# Reading a nanobody's interface with PqqD

The nanobody covers a surface of Amycolatopsis coenzyme PQQ synthesis protein D (PqqD) where a largely hydrophobic helix lies beside several strands, with charged side chains scattered among them. All structures and binding outcomes here are computed predictions, not measurements.

Target sequence: MRLIRRGRTAPMSVVPGRGVRVTRVDDGYTLIDARGRVLHLNITAAVMLDALVVGGLDGAVSATRERFGVGEDTARADAARLLRDLLDRKVVRWA

Starting nanobody: QVQLVESGGGLVQPGRSLRLSCAASGYIRIYLLMAWYRQAPGKQRELVASIGDFGTTKYADSVKGRFTISRDNGKNTVYLQMNSLKPEDTAVYYCNVNYEEYWGQGTQVTVSS

Each trial is compared with the parent, meaning the best design so far. Changes are always in the binder, and numbering runs sequentially along each chain instead of following an antibody scheme.

## The CDR loops across the helix and strands

If D53G is introduced, what happens to binding? Predicted binding decreases. In the parent, D53 of CDR2 forms a salt bridge with target R24 and hydrogen bonds with target Y29 and, through backbone, D50. The variant has no reliable pose, but glycine cannot replace the side-chain interactions, which probably explains the loss.

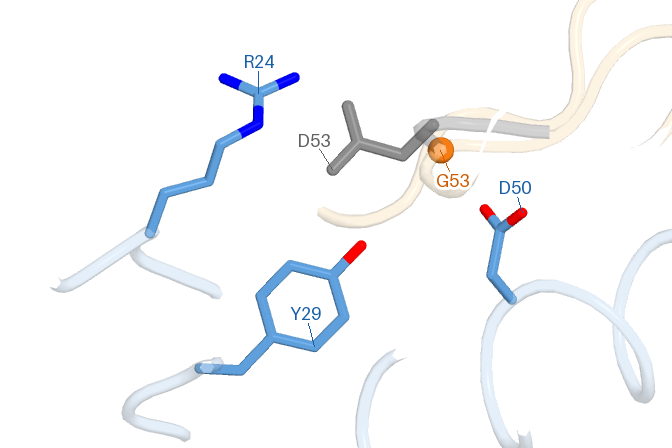
D53G overlaid on the parent's pose, with the old side chain gray, the new residue orange and target R24, Y29 and D50 blue. In every panel, a dashed line is a polar contact in that particular model; only those that persist from model to model count as bonds in the text.

Does the variant with L32S and E100D gain or lose affinity against the parent? It is predicted to lose affinity. Binder L32 nestles among target P16, Y29, L49 and V53, while binder E100 pairs with target R93. Serine may underfill that hydrophobic patch and aspartate may fall short of the arginine, but the pose is uncertain and the effects cannot be separated.

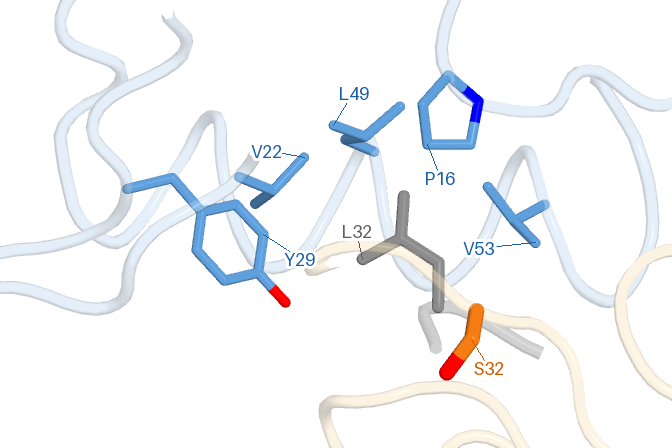
L32S on the parent's pose, among target P16, V22, Y29, L49 and V53.

Should F54N be considered a gain-of-binding variant? No, it loses a great deal of predicted binding. The parent's F54 lies against target Y29, I43, A46, V47 and D50. The variant cannot be placed with confidence, and a small polar amide is presumably poor cover for this mostly nonpolar surface.

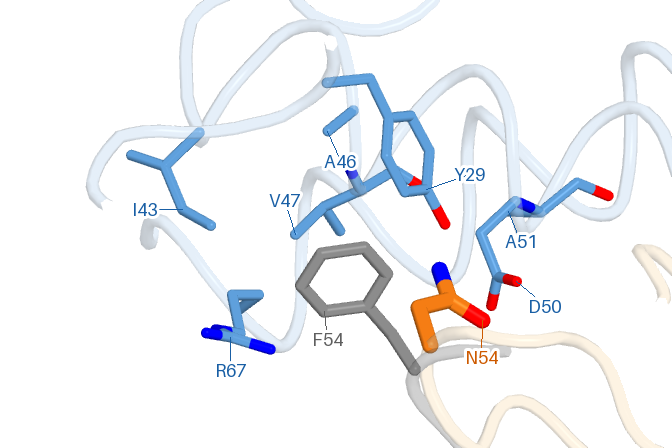
F54N on the parent's pose, near target Y29, I43, A46, V47 and D50.

What happens to binding with Y99L? It is expected to decrease. Y99 of CDR3 rests on target S13, V15, V53 and A95, and hydrogen bonds to S13 and the backbone of V53 and V54. No dependable pose emerges, but leucine's shorter side chain cannot form those bonds, a plausible cost.

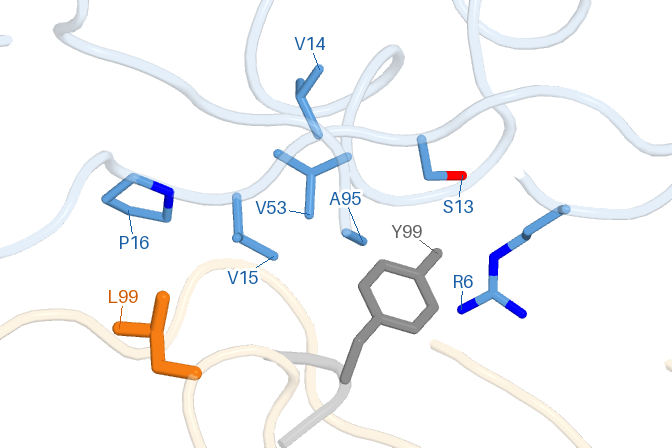
Y99L on the parent's pose, beside target S13, V15, V53 and A95.

Does G52Q gain or lose affinity? It loses modelled affinity. Binder G52 only grazes target D50 and V54. The variant's placement is unresolved, though a side chain added so close to the helix may crowd it or distort CDR2.

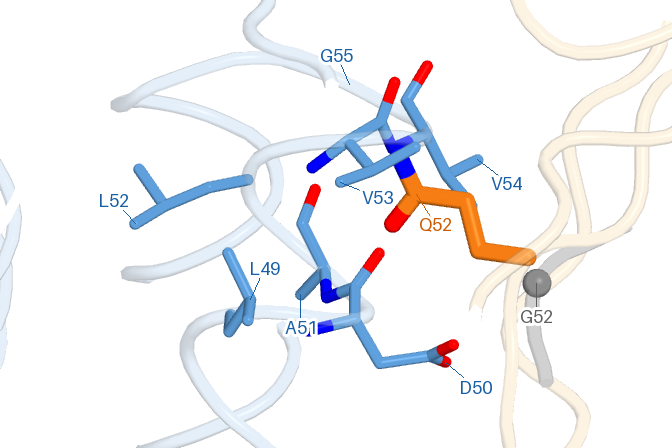
G52Q on the parent's pose, facing target D50, V53 and V54.

Does G52R count as a gain in binding? No, computed binding falls. Arginine could in principle pair with target D50, but no trustworthy pose supports that. As with glutamine, the likelier reading is that a long side chain fits poorly where glycine sits.

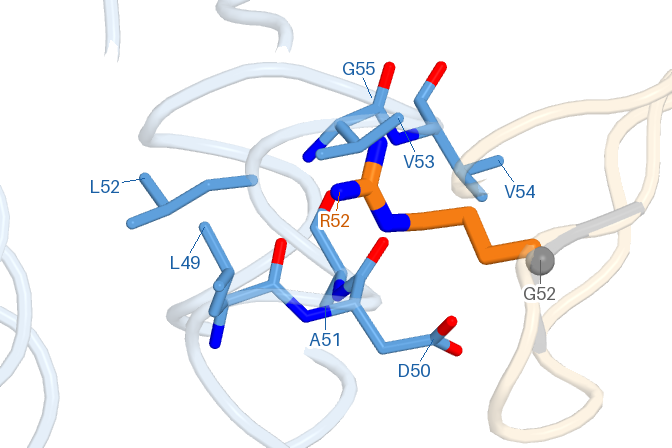
G52R on the parent's pose, facing target D50, V53 and V54.

Suppose F54D is introduced: how does binding respond? Predicted binding drops sharply. The change removes the ring that covers target A46 and V47 and would put a negative charge near target D50. Lost packing and repulsion could both contribute, although there is no firm pose to check.

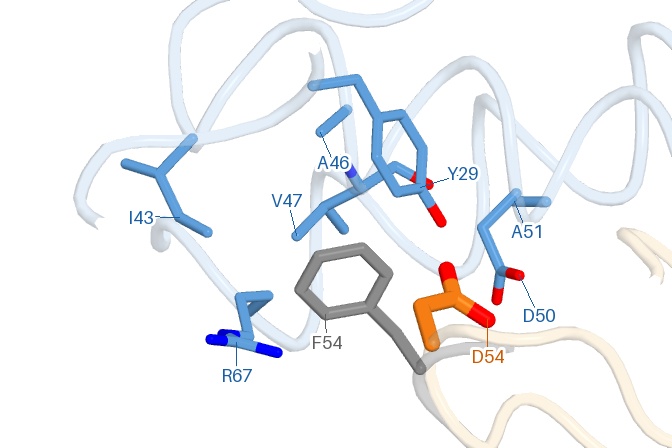
F54D on the parent's pose, near target Y29, A46, V47 and D50.

Do G52R and F54H together gain or lose affinity? They lose heavily in the prediction, and the binder's position is uncertain. G52R alone costs less, which suggests that histidine adds to the damage. Its ring is more polar than phenylalanine's and may suit the surface around target V47 less well.

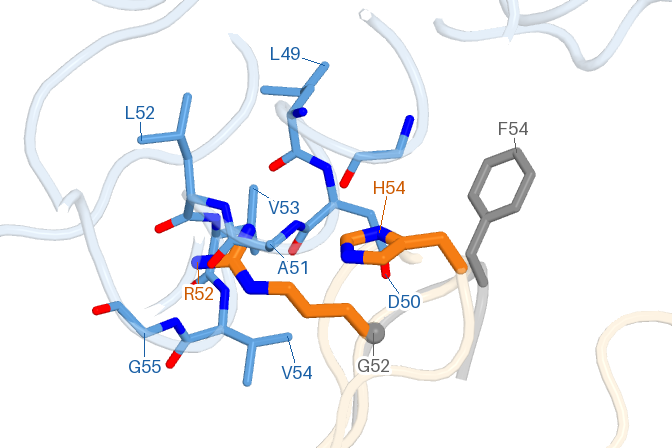
G52R and F54H on the parent's pose, along target V47, D50, V53 and V54.

## Around target V53 and V54

Is K58V a gain-of-binding variant? No, it is predicted to bind more weakly. K58 of CDR2 makes only glancing contact with target V54, and the variant gives no reliable pose. The contacts do not explain this result.

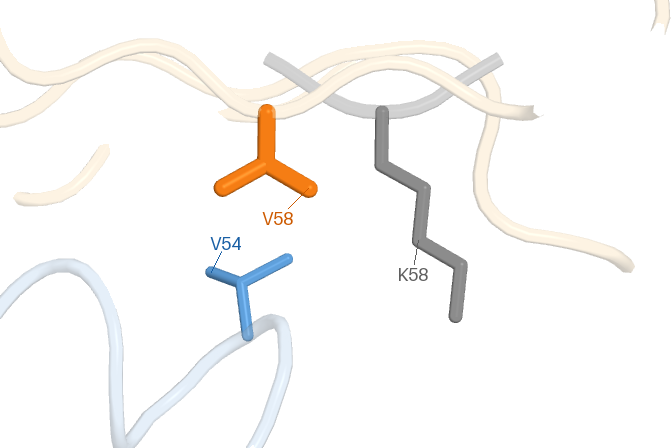
K58V beside target V54.

What does Y99N do to binding? Modelled binding decreases. Asparagine can form hydrogen bonds, but it is probably too short to lie across target V15 and A95 and reach the V53 backbone as tyrosine does. With the pose unsettled, this remains an inference.

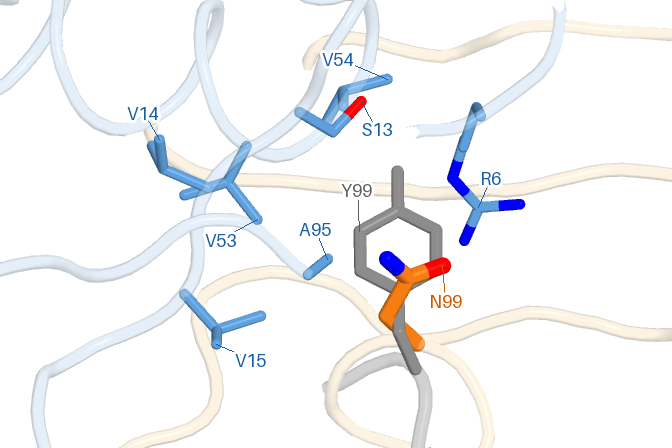
Y99N on the parent's pose, near target S13, V15, V53, V54 and A95.

Does L33R gain or lose affinity relative to the parent? It is expected to lose affinity. L33 of CDR1 leans on target V53 and V54. The arginine has no dependable placement, but two valine side chains would offer its charge no partner.

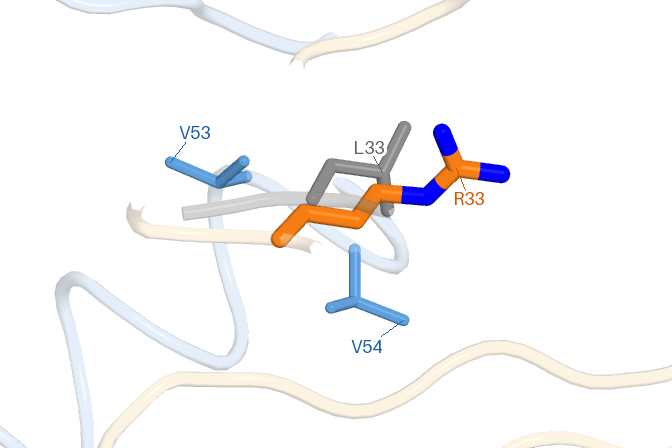
L33R next to target V53 and V54.

## Acidic residues of CDR3 and CDR2

Should E101D be considered a gain-of-binding variant? Yes, it gains predicted binding and becomes the parent. Neither glutamate nor aspartate at this CDR3 position touches the target consistently. Elsewhere, framework R71 is no longer close to the like charge of target R24, and framework N73 loses its contact with that arginine. Reduced repulsion might help, but the contacts give no direct explanation.

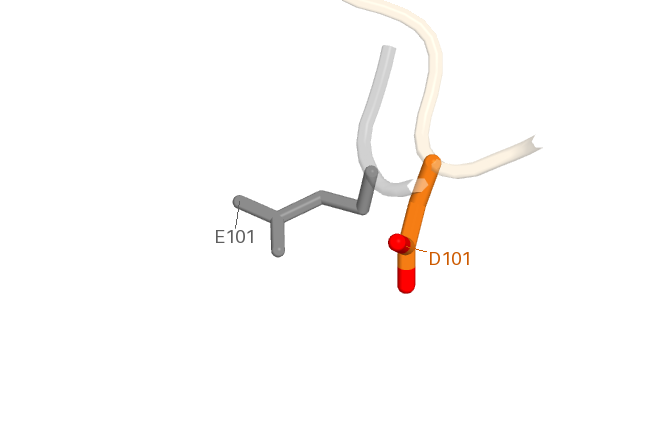
E101D, with no target residue near enough to be drawn.

If D53M and E100V are introduced together, what happens to binding? It decreases steeply in the prediction. Both changes remove an acid from a salt bridge, D53 with target R24 and E100 with target R93. Losing those pairs is a likely cause, though the variant has no clear pose and this trial cannot divide the blame.

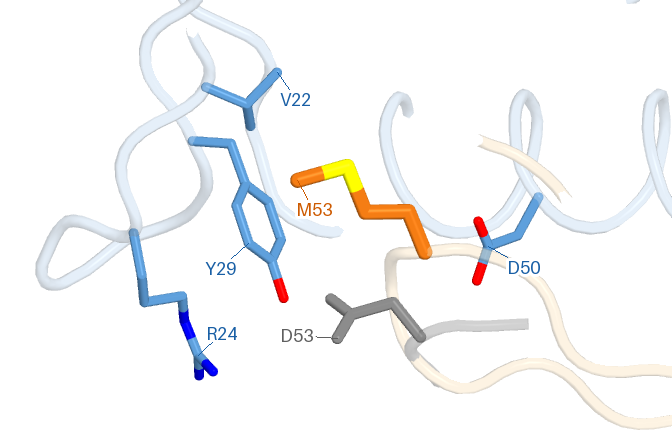
D53M with target V22, R24, Y29 and D50.

## Around target Y29

Does the variant with I30M and F54L gain or lose affinity? It gains a large amount of predicted affinity, and both changes are carried forward. Binder M30 keeps isoleucine's contacts with target V22, T23 and R24 and also reaches Y29. Binder L54 gives up target I43 but holds Y29, A46, V47 and D50.

Nearby, binder T56 adds a backbone hydrogen bond with target D50 and a contact with A51, while binder R71 again approaches target R24. Flexible methionine and compact leucine may fit better around the target's tyrosine, but neither change can be credited alone.

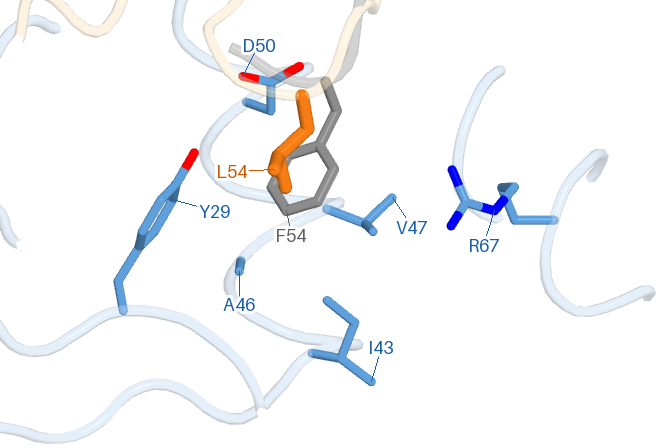
F54L with target Y29, I43, A46, V47 and D50.

Is D53M by itself a gain-of-binding variant? No, it loses computed binding. Methionine lies against target V22, R24 and Y29 and keeps the backbone bond with D50, but the salt bridge to R24 and hydrogen bond to Y29 disappear. Binder M30 also loses target V22, T23 and Y29, perhaps because the methionines compete for space. New contacts from binder L54, N98 and Y99 apparently do not compensate.

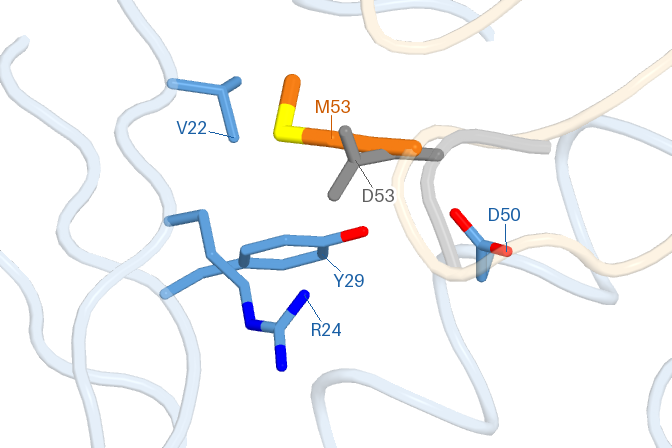
D53M beside target V22, R24, Y29 and D50.

## CDR3 on the strands and CDR2 on the helix

What happens to binding when Y99R is introduced? Predicted binding increases, and this variant becomes the parent. Arginine keeps the contacts with target V15 and A95 and the hydrogen bond to the V53 backbone, while letting go of S13 and V54. Its neighbor N98 gains contact with target P16 and a backbone hydrogen bond with R93.

In exchange, binder L54 loses target Y29 and A46, binder T56 loses its backbone bond with target D50, and binder D53 comes near that same acid. The balance is hard to read, but arginine shares tyrosine's combination of reach and hydrogen-bond donation, which may be what leucine and asparagine lack.

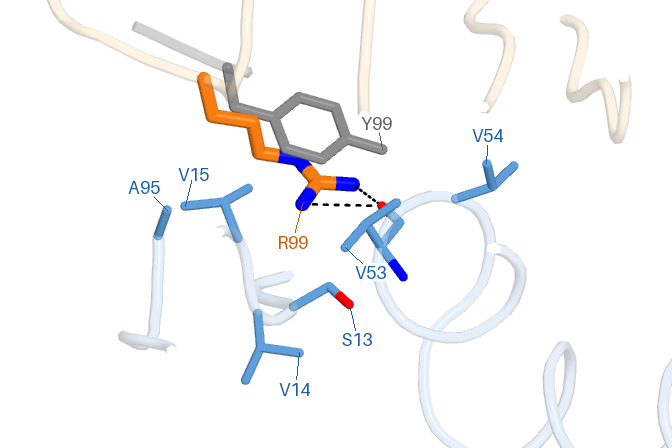
Y99R with target S13, V15, V53, V54 and A95.

Do L54F and N98M together gain or lose affinity? They lose a large amount of modelled affinity. Phenylalanine adds contacts with target R24, Y29 and A46, so touching more residues is no guarantee of improvement. Binder M98 stays on target P16 but lacks the backbone bond with R93. Binder R99 also leaves target V15, and framework R71 and N73 leave target R24. A shifted CDR3 could be responsible, as could the bulkier ring, since neither change is tested alone.

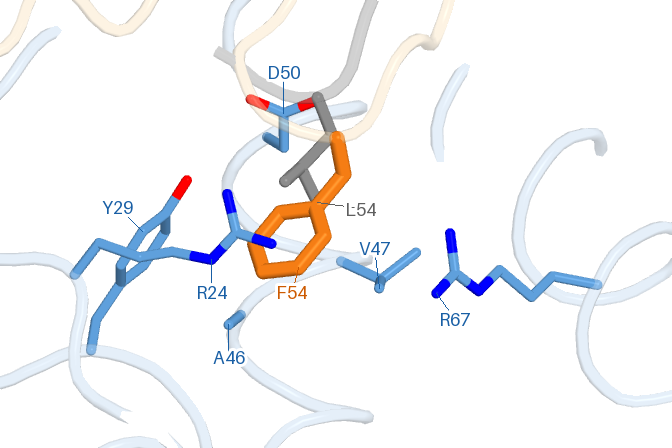
L54F with target R24, Y29, A46, V47 and D50.

## The interface as a whole

The best design carries I30M, F54L, Y99R and E101D. It is predicted to bind far better than the starting nanobody, and its interface is modelled with confidence.

Its sequence: QVQLVESGGGLVQPGRSLRLSCAASGYIRMYLLMAWYRQAPGKQRELVASIGDLGTTKYADSVKGRFTISRDNGKNTVYLQMNSLKPEDTAVYYCNVNREDYWGQGTQVTVSS

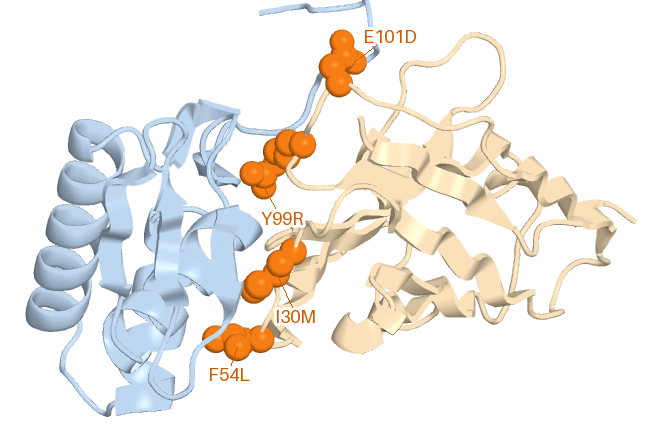
The whole final complex, with the target pale blue, the binder pale orange and the side chains that differ from the start as orange spheres.

The predictions favor a hydrophobic center. Binder L32 bridges the target's strands and helix, L33 covers target V53 and V54, and a nonpolar residue at binder position 54 meets target V47. Leucine there, paired with methionine at position 30, is the best combination tried.

Around that center, they favor specific polar partners. Binder D53 engages target R24 and Y29, and a long hydrogen-bond donor at position 99 reaches the backbone of target V53. In the best design, binder E100 pairs with target R18 and R93, and binder N98 has a backbone bond with R93, although neither position is changed in isolation. Aspartate is preferred at position 101, apparently for indirect reasons.

The predictions disfavor long side chains in place of binder G52, arginine at 33, valine at 58, shorter residues at 99 and removal of the acid at 53. Among single changes, they count most heavily against a polar or acidic residue at position 54.